Designing an antibody Fv against a TonB C-terminal domain-containing protein

The target, from Sphingobium phenoxybenzoativorans: MRYQLALLATFAIPSFACAQTLPPMPTSLESTERLTLPKAARTTAMSSLKGFAAIERGKCKTPVSVQNKLSTVSVPMFVLVSGTGNVSKIVPLNTDCPGLDTVAATEQLRMMKGNTPVPADGQPHWYWTTLDFSVEFQG

The starting Fv, numbered sequentially along each chain: VH: EVQLQESGPGLVKPSQSLSLTCTVTGYSITSGQFWNWLRQLPGNKLEWMGYIDYRGSANYNPSLKRRISITRDTSKNQFFLQLNSVTTEDTATYYCARLRWYGSDGPGYWGQGTSVTVSS VL: DIQMTQTTSSLSASLGDRVTISCRASQDIFFFLNWYQQKPDGTVKLLIYYTDELESGVPSRFSGSGSGTDYSLTISNLDQDDIATYFCQQLDEYPFTFGGGTKLEIK

Structure prediction before any mutation:
Amino acid sequence: MRYQLALLATFAIPSFACAQTLPPMPTSLESTERLTLPKAARTTAMSSLKGFAAIERGKCKTPVSVQNKLSTVSVPMFVLVSGTGNVSKIVPLNTDCPGLDTVAATEQLRMMKGNTPVPADGQPHWYWTTLDFSVEFQG
Amino acid sequence: EVQLQESGPGLVKPSQSLSLTCTVTGYSITSGQFWNWLRQLPGNKLEWMGYIDYRGSANYNPSLKRRISITRDTSKNQFFLQLNSVTTEDTATYYCARLRWYGSDGPGYWGQGTSVTVSS
Amino acid sequence: DIQMTQTTSSLSASLGDRVTISCRASQDIFFFLNWYQQKPDGTVKLLIYYTDELESGVPSRFSGSGSGTDYSLTISNLDQDDIATYFCQQLDEYPFTFGGGTKLEIK
């Protein structure tokens, strides 16, 4: 009858690697590895301008530090990197300023294009990092 | 009051370089902002050419990248456009400008514009 | 490059009218959209920045709106001084491209 079709050893060799669930998002920075980029990178002047524009439009309460005429805002985030070194998810931790979060996620992704670490164990890994956006004429 | 004013020759021969100066008064070009060159080609075609920012970093329109250079002299509070290997298609009105992105970055300003003709 | 489209190249209206000029981007520009007035003598004035913020010294009968890819400039109570060409510009990513312009005439 049709029992020889069961001989096709299709028992999910390809699927159980694809069925691996992603690790849960971290609950603290202290328990999470700091992201180190293969090549050092920093935010652009344009992304900083856009970050401050978003703060103003959103009337955000985001803390701004001022030192030596430089206004700086910091956006901490979690970043999920695949086992093959691709960015899977970016989660900014400044939920009170959606416009700034969008700028930060976009800028982080730009900095990681072709510049993403490969996790040593070949498995998806959560990292944390902080982006600093700075403008000089905010006084 | 911040003012920007273009200066330079109004006539340039093909294959030569176009050089323009923007003189800025009322604001230091190292204190902030993005200092832009733009042009208006025939048919009301406005084109952003590039900028030099307050840090001295320049960015250019990819369509001009091989021919354009934007530099500055901070002691004179001026920034410059050089466009090499011009053709008659570079005939335009040229503007320098400080563009505005949001409220706290301060007002936008354009120069009056200067007409440049590329002709033999 | 982000393509900016002003489909109406010329617009004719009467004094006192309200007109709306449209501008469409080829991708989301996140409110980084300016409107400019160019007078016949070639001078350019910023009217609206950041979608809907009025530049200093611009009459409140000018207003802007939009989000995503679709933006507009509204001029209420048209005045003779409003005869000009109006341009949109996106400032989200370089090259910071302009629309083709909309020439406003008073009939």

All structures here were modeled, and every effect on binding is a prediction rather than a measurement.

Step 1. The starting design, serving as the reference, received heavy-chain A58T, G103K and S104G. In CDR-H3, G103 and S104 had hydrogen-bonded to target E56, while A58 had no lasting contact. The variant came out ahead in the prediction and became the reference. K103 kept the backbone bond, G104 only grazed the target, and T58 stayed clear. A lysine near acidic E56 may have helped, though no salt bridge appeared.

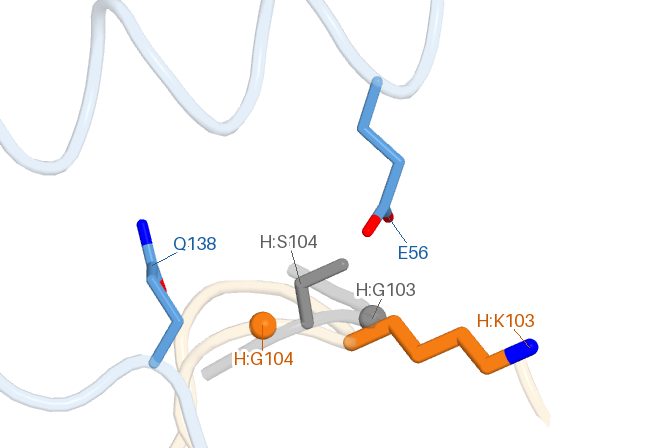
Heavy-chain G103K and S104G near target E56 and Q138, with old side chains gray, new ones orange and target residues blue. Throughout, dashed lines are the polar contacts of just the one model drawn; the text goes by what most predictions agree on, which may be fewer bonds.

Step 2. Heavy-chain K103G and G104S restored the original CDR-H3, alongside S57N at a position without steady contact. K103 had been bonded to target E56. The calculation strongly disfavored this set. The Fv shifted, position 103 lost its bond, and heavy-chain Y51 left target M46. The K103–G104 pair may have steadied the loop, although N57 could also have mattered.

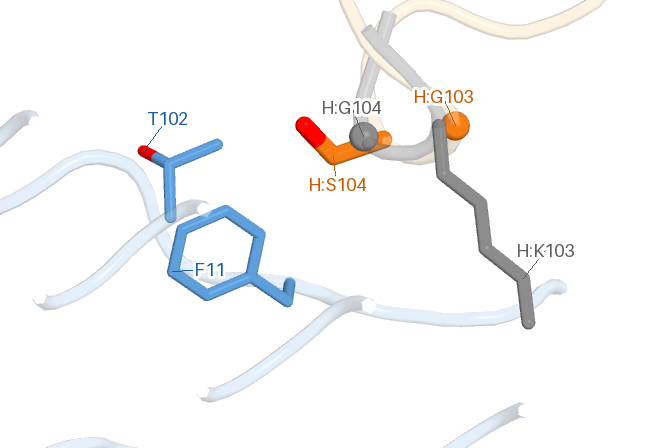
Heavy-chain K103G and G104S with target F11 and T102, the old binder overlaid on the new pose.

Step 3. Heavy-chain S31N accompanied light-chain D92V and F96L. S31 had brushed target E136, D92 had formed a salt bridge with target K50, and F96 had rested against target M46. The changes were predicted to impair binding severely, and no reliable pose emerged. Valine cannot pair with a charge and leucine offers less surface than phenylalanine, so either loss was a plausible cause.

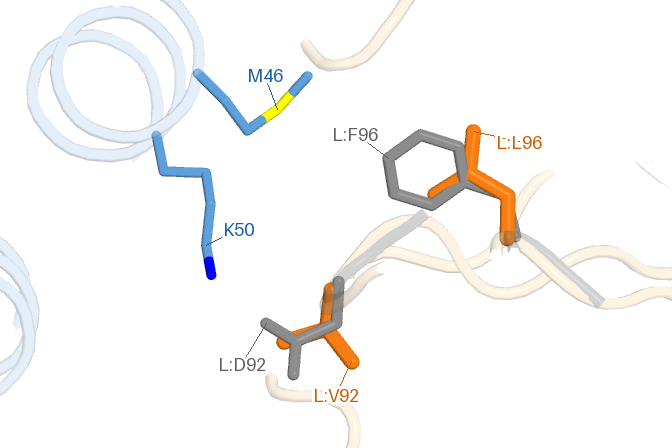
Light-chain D92V and F96L by target K50 and M46, the variant placed on the earlier pose.

Step 4. Heavy-chain W101I and Y102F altered the CDR-H3 aromatics. W101 had lain against target M46 and L49, and Y102 against L49, F52, A53 and E56, all helical residues. This variant underperformed in silico. I101 kept its partners and added K50, while F102 lost E56. A smaller side chain or the missing hydroxyl may have loosened the fit.

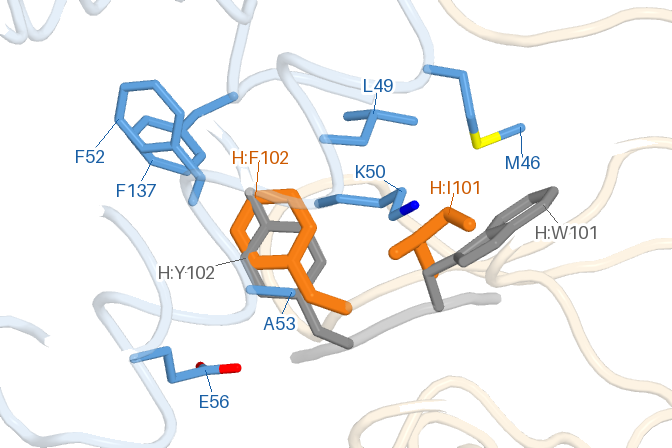
Heavy-chain W101I and Y102F among target M46, L49, K50, F52, A53 and E56.

Step 5. Heavy-chain Y102F was combined with K103G and G104S, changing a stretch that had met the target helix from L49 to E56. The result fell far behind in the prediction. No dependable pose was found. As in step 2, undoing K103 and G104 accompanied a large setback, again suggesting that the pair supported the loop.

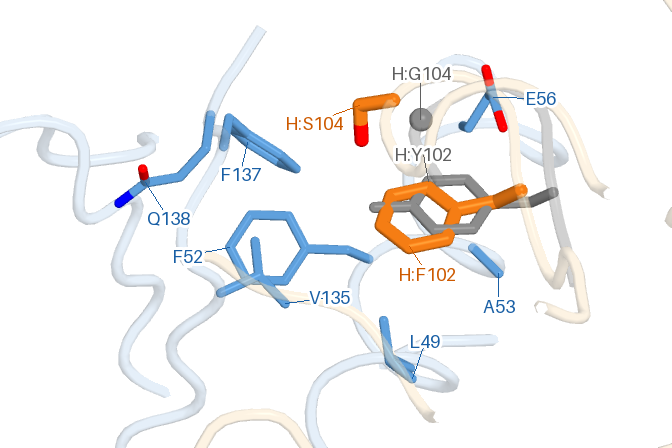
Heavy-chain Y102F and G104S near target L49, F52, A53 and E56.

Step 6. Heavy-chain W101L and Y102K replaced the aromatics lying along target M46 to E56, and G106F enlarged a residue without steady contact. Together they were expected to hurt binding. L101 retained its contacts and added K50, while F106 merely skimmed the target's end. K102 gained a salt bridge to E56 but lost L49, suggesting that a charge pair could not make up for the aromatic surface removed.

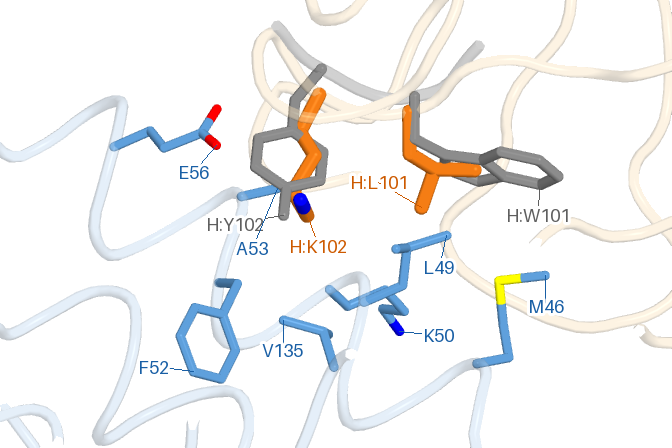
Heavy-chain W101L and Y102K beside target M46, L49, F52, A53 and E56.

Step 7. Heavy-chain Y102F removed the hydroxyl from the ring on the target helix, and light-chain F30L changed a residue with no stable contact. The calculation disfavored the pair. F102 touched the same residues as tyrosine and L30 stayed clear, so the contacts did not explain the result.

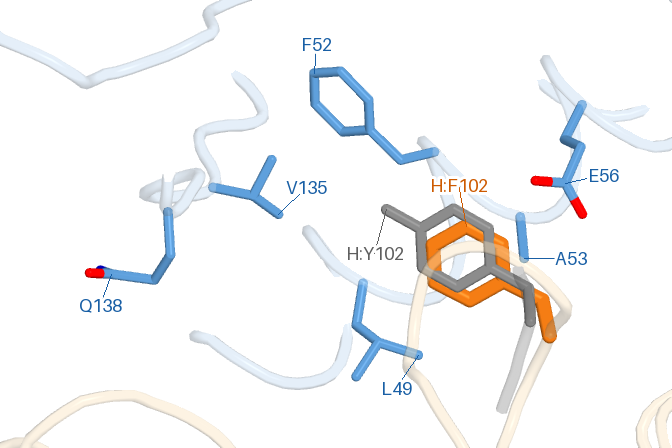
Heavy-chain Y102F against target L49, F52, A53 and E56.

Step 8. The changes were heavy-chain Y54W and R55K with light-chain Y50L. Y54 had touched target E136, R55 had lain against A45 near the like-charged R42, and Y50 had packed and hydrogen-bonded at A53 and R57. Predicted binding was essentially unchanged, and the reference was kept. W54 reached A45 and hydrogen-bonded to E136, K55 scarcely met the target, and L50 kept packing without hydrogen bonds. Gains and losses may have canceled.

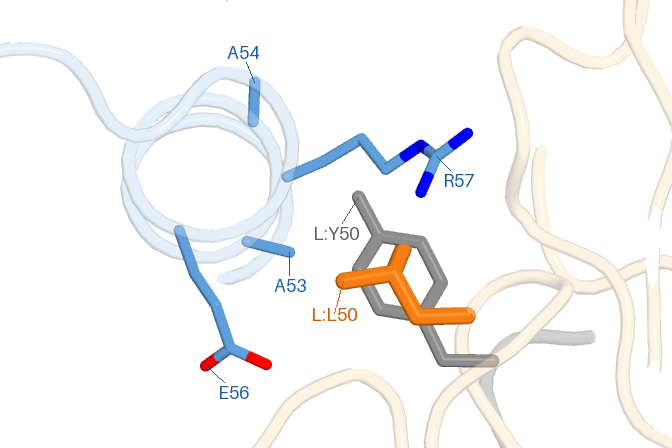
Light-chain Y50L near target A53, A54, E56 and R57.

Step 9. Heavy-chain Y51F and Y102N replaced tyrosines that had contacted target M46 and the L49–E56 stretch, respectively. The variant underperformed badly in silico. F51 hardly reached M46, and N102 bonded to the L49 backbone and touched A53 but lost F52 and E56. A small polar amide was probably a poor cover for this largely nonpolar patch.

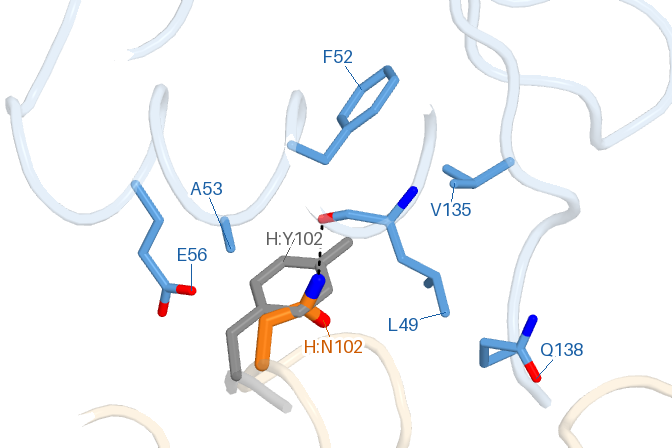
Heavy-chain Y102N with target L49, F52, A53 and E56.

Step 10. Heavy-chain F34I and R55S came with light-chain F30L. F34 had covered target A45, M46 and L49, R55 had sat near target R42, and F30 had lacked steady contact. The set was predicted to improve binding and became the reference. I34 touched only L49, S55 made no lasting contact, and the Fv shifted. Light-chain L30 and F32 now reached the target helix bearing T102, V103 and T106, while light-chain F31 and heavy-chain Y51 lost their hold on R57 and M46. Less bulk and less charge repulsion may have allowed this new seating.

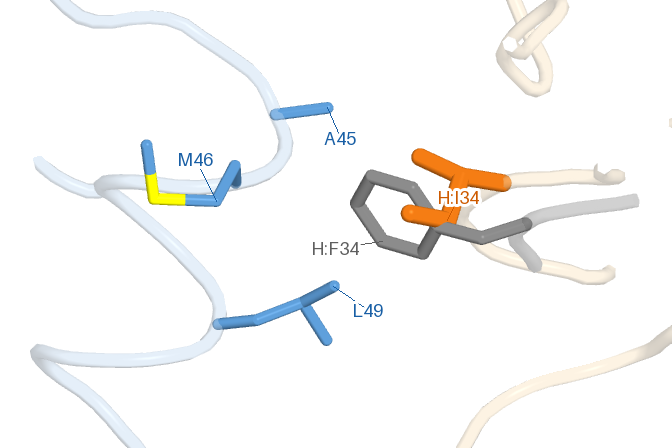
Heavy-chain F34I beside target A45, M46 and L49.

Step 11. Heavy-chain T30K and D105F were joined by light-chain D92W. T30 and D105 had only grazed the target, whereas D92 had salt-bridged target K50 and R110, albeit near acidic E107. The calculation heavily disfavored the combination, which yielded no trustworthy pose. A bulky, neutral ring at 92 probably suited those basic neighbors poorly, though the other changes could have contributed.

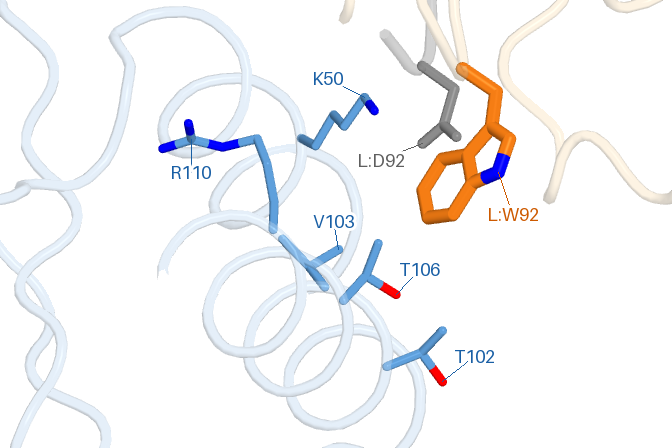
Light-chain D92W near target K50, T106 and R110.

Step 12. Heavy-chain N59Y and light-chain F31S changed a residue with no persistent contact and one that just brushed target R57. The pair outperformed the reference in silico and replaced it. Y59 reached T44 in a target loop, S31 stayed clear, and light-chain D92 no longer lay close to E107. Added packing and reduced repulsion were both plausible reasons.

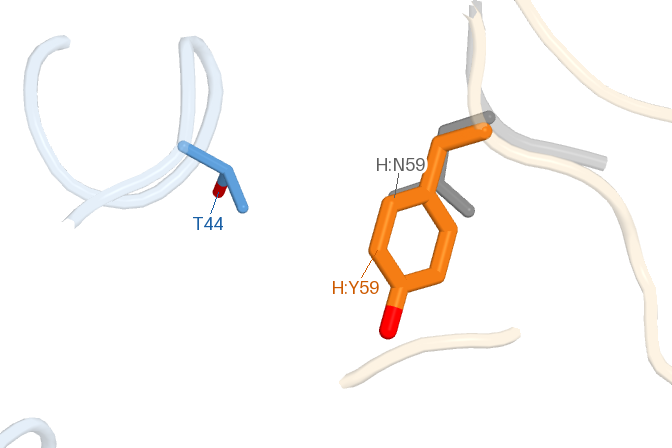
Heavy-chain N59Y next to target T44.

Step 13. Heavy-chain Y102T was made with light-chain D28Y and F32V. Y102 had spanned target L49 to E56, F32 had touched K50, A53 and V103, and D28 had no steady partner. This variant came out far behind in the prediction. T102 kept only F52 and A53, V32 barely reached K50, and Y28 found no partner. Heavy-chain Q33 also lost target L49, V135 and E136. The short, branched side chains likely left gaps where the rings had been.

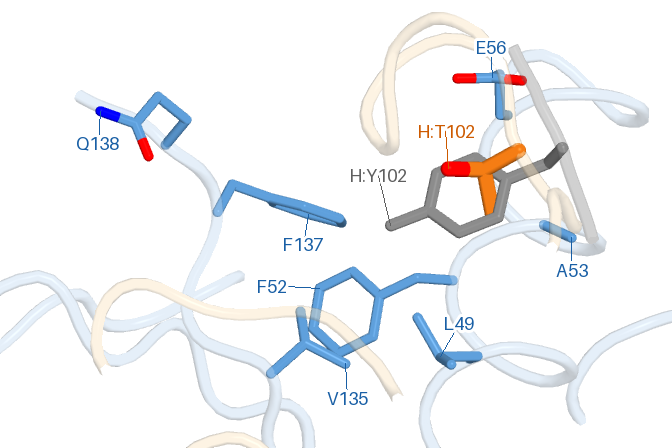
Heavy-chain Y102T by target L49, F52, A53 and E56.

Step 14. Heavy-chain I34F restored a ring beside target L49, while light-chain D92Y and E93D changed the acids paired with target K50 and R110. These changes were expected to hurt binding greatly. F34 regained A45 and M46, but Y92 kept only a backbone bond to K50, D93 lost R110, and heavy-chain Q33 disengaged again. The extra packing apparently could not offset these losses, and aspartate may have been too short at 93.

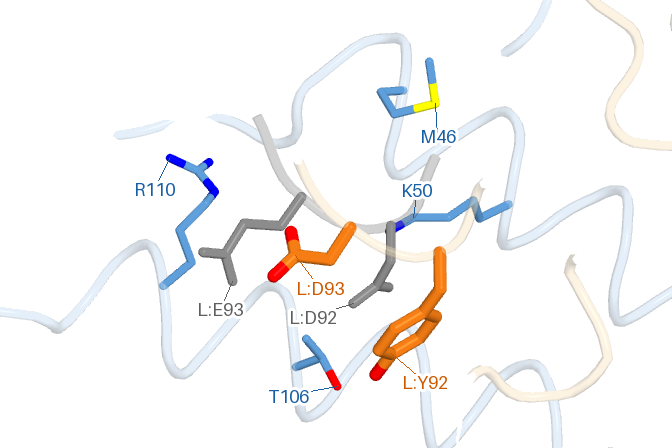
Light-chain D92Y and E93D near target K50 and R110.

Step 15. Heavy-chain Y51R came with light-chain E93D and F96Y. The old residues had contacted target A45, R110 and M46, respectively. A severe impairment of binding was predicted, with no convincing pose. Shortening E93 may again have broken its salt bridge, while the added charge and hydroxyl may have suited the nonpolar A45 and M46 poorly.

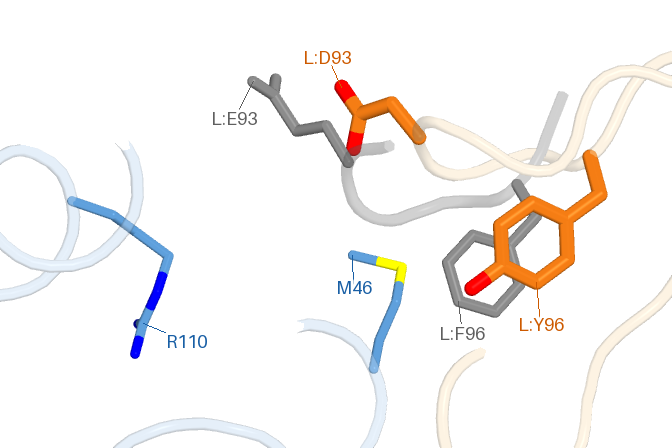
Light-chain E93D and F96Y with target R110 and M46.

Step 16. Heavy-chain T30G accompanied light-chain D28E and L30P. T30 had skimmed target E136, D28 had no stable contact, and L30 had rested on target T102. The calculation strongly disfavored the variant. None of the new residues held a contact, and heavy-chain Q33 lost its partners. Glycine and proline may have reshaped the two CDR1 loops.

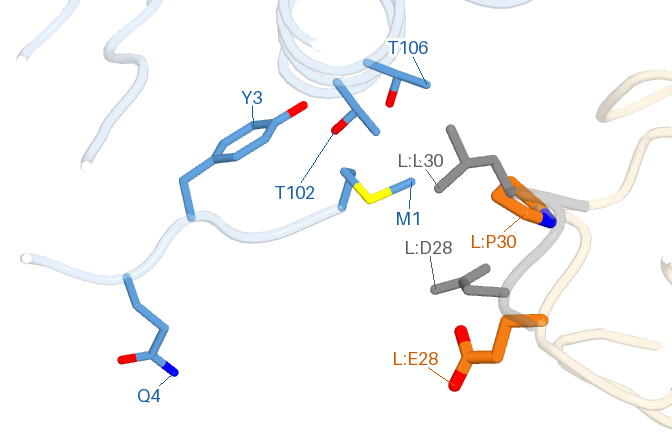
Light-chain D28E and L30P with target T102 and T106.

The best design came from step 12 and was far ahead of the start in the prediction, with a confidently modeled interface. It carried heavy-chain F34I, R55S, A58T, N59Y, G103K and S104G, plus light-chain F30L and F31S.

Its sequence was: VH: EVQLQESGPGLVKPSQSLSLTCTVTGYSITSGQIWNWLRQLPGNKLEWMGYIDYSGSTYYNPSLKRRISITRDTSKNQFFLQLNSVTTEDTATYYCARLRWYKGDGPGYWGQGTSVTVSS VL: DIQMTQTTSSLSASLGDRVTISCRASQDILSFLNWYQQKPDGTVKLLIYYTDELESGVPSRFSGSGSGTDYSLTISNLDQDDIATYFCQQLDEYPFTFGGGTKLEIK

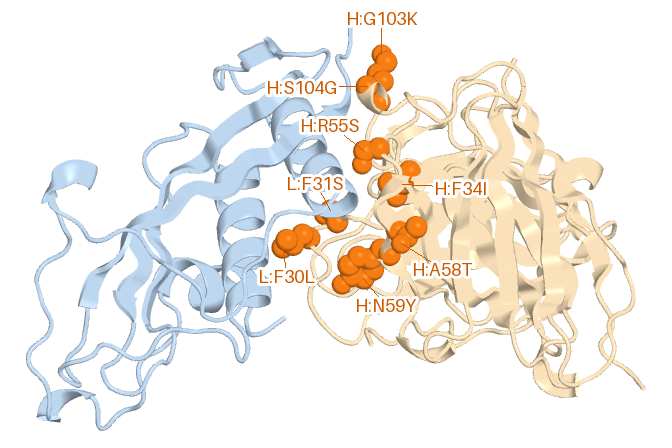
The final complex, with the target pale blue, the binder pale orange and side chains that differ from the start as orange spheres.

Because changes always came in groups, the preferences at single positions remained inferences. The predictions favored large aromatics along the target's M46–E56 helix: heavy-chain W101 and Y102 with light-chain F32 and F96. Every variant replacing Y102 came out behind, even with phenylalanine. They also favored heavy-chain K103 and G104, whose backbones bonded to target E56 in the final model.

Around that core, the calculation favored acids facing the target's basic residues, with light-chain D92 at K50 and R110 and the longer E93 at R110. Light-chain D52 and E53 similarly paired with R57 but were never varied. At the edges, the favored designs had aliphatic heavy-chain I34 on target L49 and light-chain L30 on T102, a small neutral residue at heavy-chain 55, and aromatic heavy-chain Y59 on T44. The predictions argued against shrinking the central rings, neutralizing light-chain D92, shortening E93, or dislodging heavy-chain Q33 from target L49, V135 and E136.